# Binder design review: a Mycolicibacterium CdiI immunity protein domain-containing protein

The target is a CdiI immunity protein domain-containing protein from Mycolicibacterium.

Target sequence: MSEDSVSYAIQQFFGGNFHQDWDLEAENWQSVIDNYAVGKGPSRLHALAQDIDDLRQMHGEDELKVLMPRRAHAAYNPRPITYKEWLGLVADRLRGHAAAIEGGAAH

Starting binder sequence: SKGEEEVVRFNGEVFIHMVRKSKGVEPERFARAAARQTQKLLGEEAAEEFEREISKYPEPSLEEIKKVLRKIVRKYLGDYPDLREKILKALQ

Backbone model:
């Protein structure tokens, strides 16, 4: 039983934000992250970024190609970059939002 | 409060973005996005009412979905009348 390969936080984040109609709500994946971050506190953003880093460090690309659509419910395909690369960029962008909030500059 | 207002106004702009992108979109895709954005902007009660109203149409058109959205926005977005009017204009 490998139900525990993808955390609840990961499932909620990717399934809720990179759903099959995500492109009606955002121009690109960066905008999806920016929209998500509105109204979030920095500890939630840091915690999510850490969960994403743990996921991408724990799995190879061949595993992520299966896990991300099937277990995380992500409808976004990051081609031409890998899932591993894309997840790193997502975590970095979430941390960027957290740092901006911590620095007292809301954007 | 001030933080709440900023979130509402941002979510309103995302809602408007969705409406502006609806041209030529399959109605089923638009209905799903509309339900999600209604919940984000207006809360769970509004989203539940949207789903009940839209379920009256077996295959709603884009215009029927927009008609339901106008009804919901008028009912639930009373605290921000300038945003409400902007959204209603986009829904014409």
């Amino acid at each position: 039983m490998s139900e525990d390969s993808v955390s609840y936080a990961i499932q909620q984040f990717f399934g809720g934000n990179f759903h099959q109609d995500w492109d009606l709500e955002a121009e690109n994946w960066q905008s999806v992250i920016d929209n998500y971050a509105v109204g979030k506190g920095p500890s939630r953003l840091h915690a999510l970024a850490q969960d994403i880093d743990d996921l991408r460090q724990m799995h190879g690309e061949d595993e992520l190609k299966v896990l991300m659509p099937r277990r995380a419910h992500a409808a976004y395909n990051p081609r031409p970059i890998t899932y591993k690369e894309w997840l790193g960029l997502v975590a970095d962008r979430l941390r960027g939002h957290a740092a901006a909030i911590e620095g007292g500059a809301a954007h | 409060s001030k933080g709440e207002e900023e979130v509402v106004r941002f979510n309103g702009e995302v809602f408007i973005h969705m409406v502006r992108k609806s041209k030529g979109v399959e109605p089923e895709r638009f209905a799903r996005a509309a339900a999600r954005q209604t919940q984000k902007l207006l809360g769970e009660e509004a989203a539940e009412e949207f789903e009940r109203e839209i379920s009256k149409y077996p295959e709603p058109s884009l215009e029927e979905i927009k008609k339901v959205l106008r009804k919901i926005v008028r009912k639930y977005l009373g605290d921000y009348p300038d945003l409400r009017e902007k959204i209603l204009k986009a829904l014409q």

All structures and outcomes here are computed rather than measured, with each effect resting on how a structure prediction model rates the interface.

## Trial 1: R36Y

Binder R36, on helix 2, forms a salt bridge with target E25 and hydrogen bonds to target H19 and the G16 backbone. With tyrosine there, computed binding drops sharply, and the starting design remains the parent sequence. The variant cannot be placed reliably on the target, plausibly because tyrosine lacks arginine's charge and spread of hydrogen bond donors.

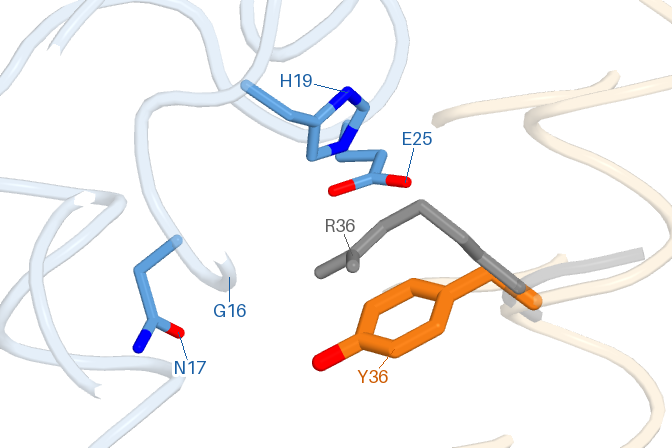
R36Y with the old side chain in gray, the new one in orange, and target G16, N17, H19 and E25 in blue. The close-ups each come from a single predicted structure, whose polar contacts are dashed; a bond that most other predictions lack is treated as absent in the text.

## Trial 2: F10N+R29E

Binder F10, on helix 1, rests against target N35 and V38, while R29, on helix 2, touches target L24 and pairs with D21 and D23. The variant is predicted to bind far more weakly and is dropped. Its placement is uncertain. A glutamate facing aspartates should be repelled, but F10N may also contribute.

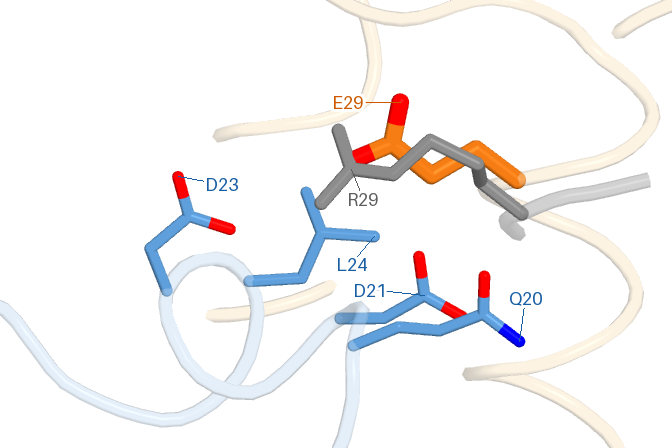
R29E beside target Q20, D21, D23 and L24.

## Trial 3: E13Q+H17F

On binder helix 1, E13 has no lasting target contact, and H17 lies against target E25 and E27. Computed binding goes up greatly, and both edits enter the parent sequence. F17 spans target L24, E25, A26 and E27, while Q13 stays out of contact. Binder V7 loses target V38, and binder K21 loses its hydrogen bond to the target D23 backbone. Broader hydrophobic packing and less negative charge near an acidic surface could both help; the trial does not separate them.

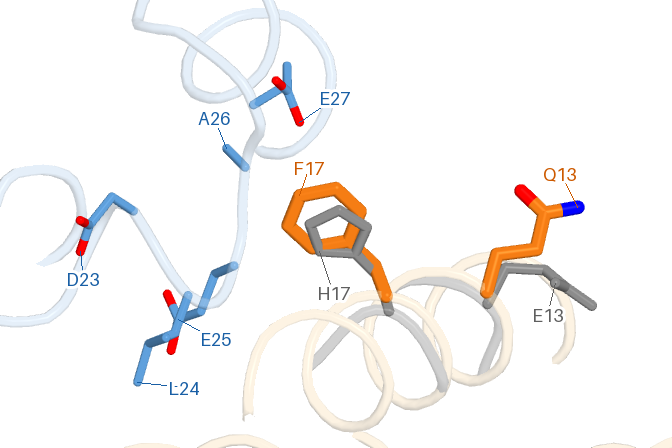
E13Q+H17F with target D23 through E27.

## Trial 4: K21Q

Binder K21, on helix 1, leans on target L24. Glutamine is predicted to impair binding, so lysine stays. Q21 only grazes target D23 and L24, although binder V7 regains target V38. Lysine's longer chain probably packs better, and its charge may suit the nearby acids.

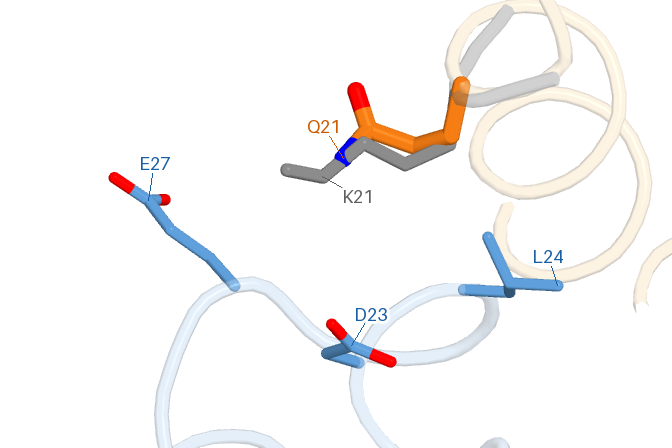
K21Q near target D23, L24 and E27.

## Trial 5: F17R

Binder F17 covers the target stretch from L24 to E27. The predicted effect of arginine is strongly negative, and F17 is retained. No dependable bound arrangement emerges. Despite the surrounding acids, this spot appears to prefer an aromatic face to a flexible positive side chain.

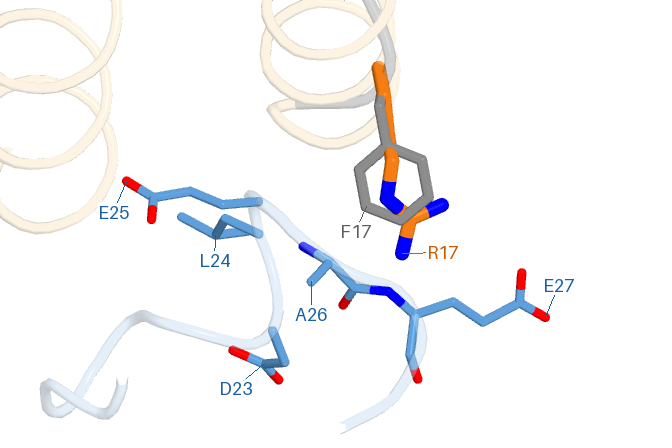
F17R alongside target D23 through E27.

## Trial 6: R32Y+R36M

On binder helix 2, R32 touches target Q20 and forms a salt bridge with D21, while R36 engages target H19 and E25. Together the edits are predicted to bind much worse, and neither is kept. The new contacts cannot be read with confidence. Removing the charged partners of target D21 and E25 is a likely cause, with each edit's share unknown.

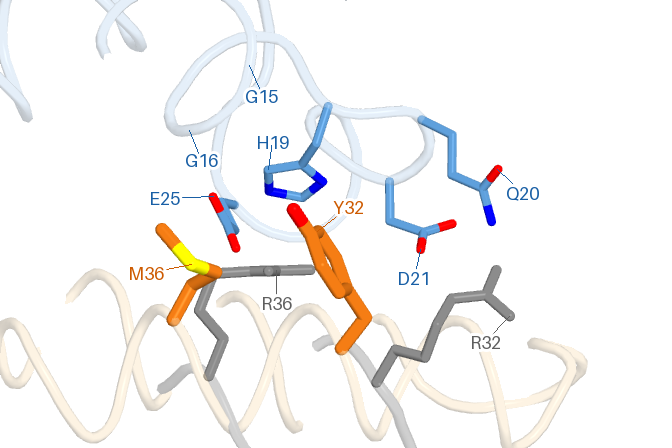
R32Y+R36M with target G15, G16, H19, Q20, D21 and E25.

## Trial 7: F30L+E44P

Binder F30, on helix 2, only brushes target L24, and E44, on helix 3, makes no consistent contact. This variant is predicted to bind more tightly and becomes the parent sequence. L30 touches the target just as lightly and P44 remains out of contact, so the contacts do not explain the gain. Changes in the binder's own packing or net charge are possibilities.

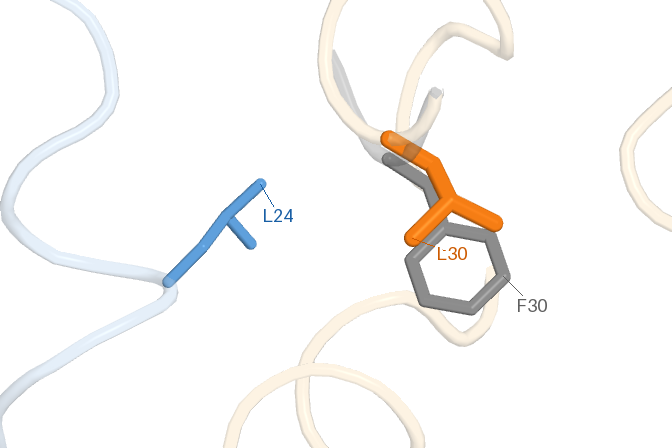
F30L next to target L24.

## Trial 8: R29M+Q37K

Binder R29 pairs with target D21 and D23, and Q37, further along helix 2, hydrogen bonds to target E25. Computed binding falls steeply, leaving the parent sequence unchanged. The model finds no convincing placement. Methionine cannot replace arginine's salt bridges, which may matter, though the lysine's effect is not isolated.

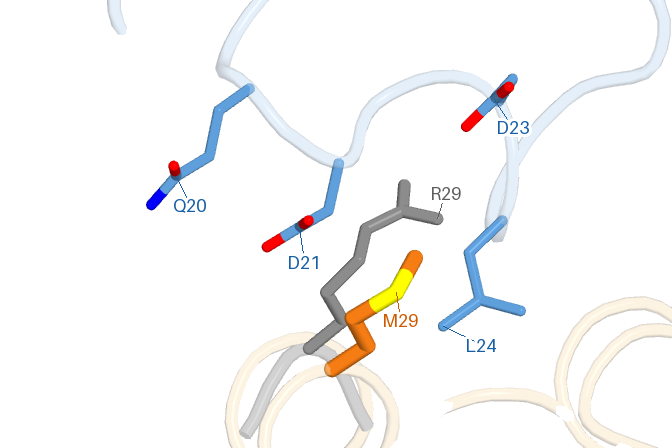
R29M facing target Q20, D21, D23 and L24.

## Trial 9: Q37R

Binder Q37 both touches and hydrogen bonds to target E25. With arginine, computed binding is essentially unchanged, and glutamine stays. R37 keeps the packing and trades the hydrogen bond for a salt bridge. Since binder R36 already pairs with target E25 in the parent sequence, another positive charge may add little.

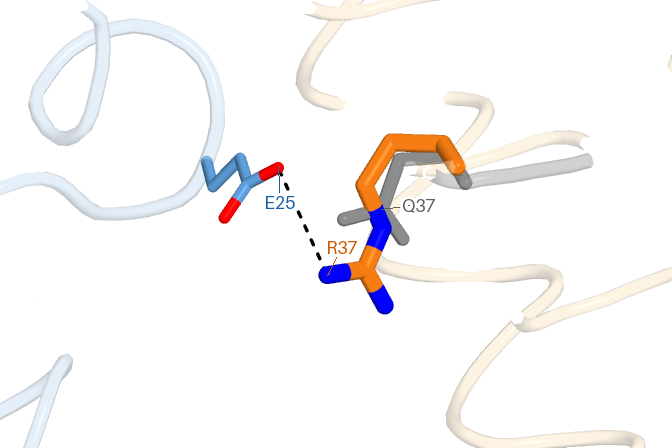
Q37R beside target E25.

## Trial 10: V14R+M18V

On binder helix 1, V14 sits against target E25, and M18 makes glancing contact with target L24. The pair is predicted to impair binding severely and is discarded. No reliable complex shows why. Arginine may crowd the space that valine fills, or the β-branched V18 may unsettle the helix.

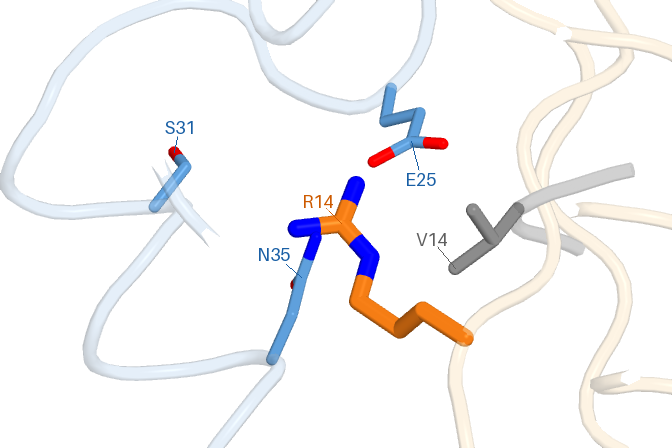
V14R, laid onto the earlier design's pose, with target E25, S31 and N35.

## Trial 11: F10Q+R32E

Binder F10 contacts target N35 and V38, and binder R32 contacts target Q20 and pairs with D21. The variant is predicted to bind much more weakly, so both edits are dropped. Q10 keeps its neighbors and adds a hydrogen bond to target N35. E32 hydrogen bonds to target Q20 but brings a negative charge close to D21. Repulsion in place of a salt bridge plausibly outweighs the new bonds, although F10Q is not tested alone.

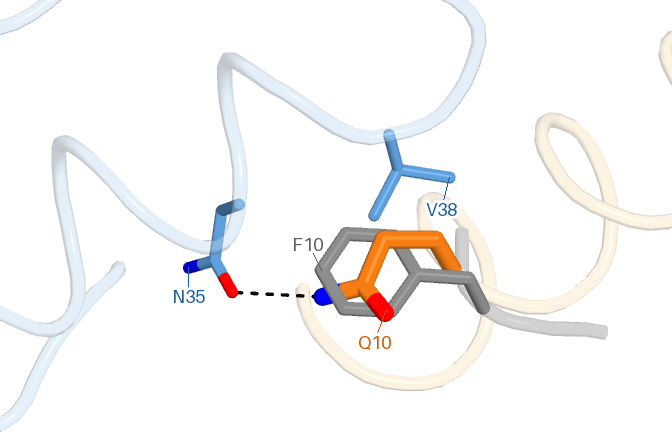
F10Q against target N35 and V38.

## Trial 12: F10H

The ring of binder F10 meets target N35 and V38 without a hydrogen bond. Histidine is predicted to improve binding and joins the parent sequence. H10 preserves that packing and hydrogen bonds to target N35. A ring with polar nitrogens seems well matched to a patch where an amide adjoins a hydrophobic side chain.

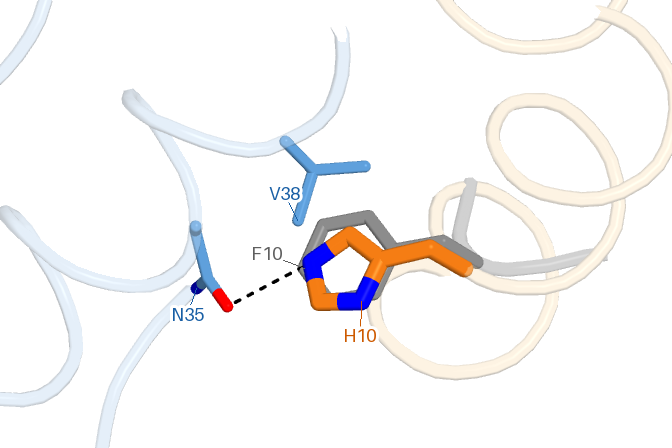
F10H against target N35 and V38.

## Trial 13: R36E

Binder R36 links the target's G16 backbone, H19 and E25. Computed binding goes far down with glutamate, and arginine is kept. The bound position is unresolved, but glutamate cannot donate the same hydrogen bonds and would probably repel target E25.

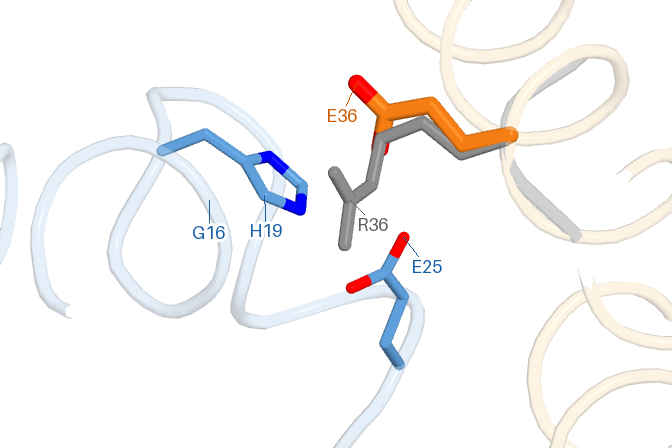
R36E, laid onto the earlier design's pose, with target G16, H19 and E25.

## Trial 14: L30Y

Binder L30 only just reaches target L24. Tyrosine is predicted to bind worse and is not adopted. Y30 makes equally faint contact, while binder V25, in a loop, gains contact with target L24. These contacts do not account for the loss; a bulky ring may fit less well within the binder.

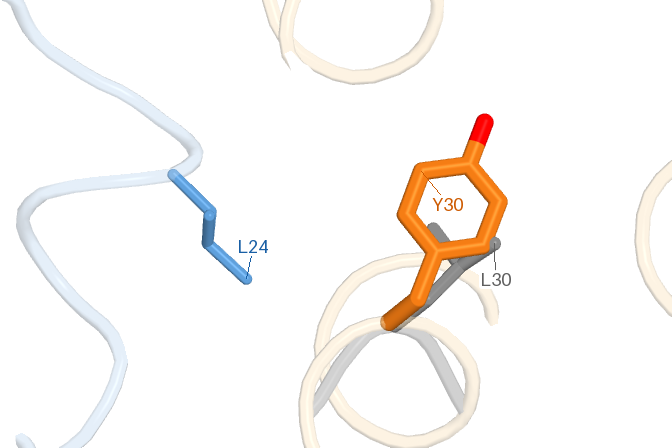
L30Y next to target L24.

## Trial 15: R36Y

This edit returns in the updated parent sequence, where binder R36 still holds target G16, H19 and E25. The predicted effect is negative, though less so than in trial 1, and R36 stays. Y36 merely skims target G16, N17 and E25. Binder V14 loses target E25, while binder V25 gains target L24. The missing salt bridge and hydrogen bonds are the likely cost.

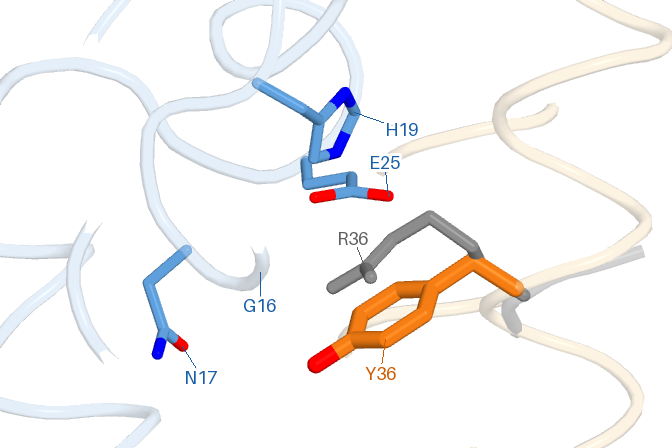
R36Y with target G16, N17, H19 and E25.

## Trial 16: V14I+F17W

Binder V14 touches target E25, and binder F17 lies along target L24 to E27. Computed binding goes down, and the parent sequence stands. I14 adds contact with target N35, while W17 keeps target E25, A26 and E27 but loses L24. That lost hydrophobic contact may matter, though either edit could be responsible.

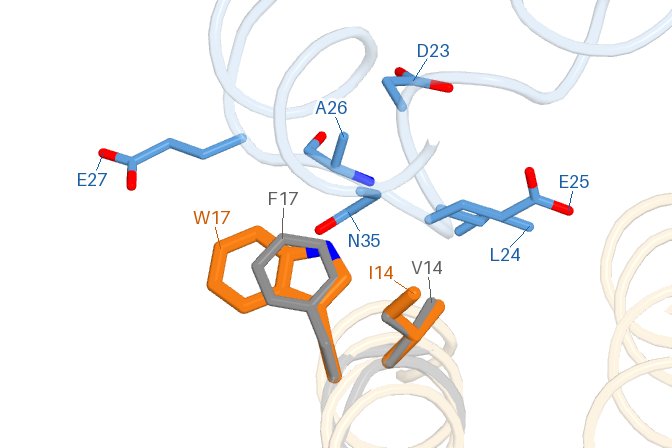
V14I+F17W with target D23 through E27 and N35.

## Final design: F10H+E13Q+H17F+F30L+E44P

The best design comes from trial 12. It is predicted to bind far more tightly than the starting binder, with a confidently modelled interface.

Final binder sequence: SKGEEEVVRHNGQVFIFMVRKSKGVEPERLARAAARQTQKLLGPEAAEEFEREISKYPEPSLEEIKKVLRKIVRKYLGDYPDLREKILKALQ

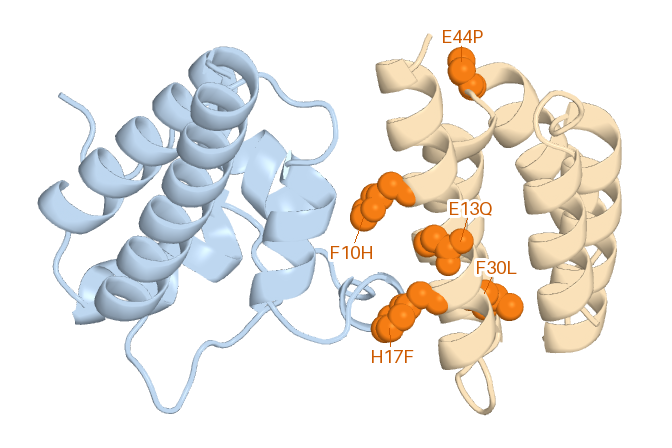
The final complex, with the target in pale blue, the binder in pale orange, and side chains that differ from the start as orange spheres.

## What the predictions favor

On binder helix 2, the predictions favor arginines facing the target's acids: R29 for D21 and D23, R32 for D21, and R36 for E25, H19 and the G16 backbone. The evidence is firmest for R36, since R29 and R32 change only alongside other edits. Binder position 37 accepts glutamine or arginine about equally against target E25.

On binder helix 1, they favor histidine at 10 for target N35 and V38, phenylalanine at 17 across target L24 to E27, and lysine at 21 against target L24. Binder V14 and A33 add packing, though neither is tested alone. At binder position 30, on the interface's edge, leucine fares better than tyrosine.

The predictions argue against neutralizing or reversing the interface arginines, and against assuming that positive charge helps everywhere: arginine at binder position 17 is strongly disfavored. Enlarging binder positions 14 and 17 together also lowers computed binding.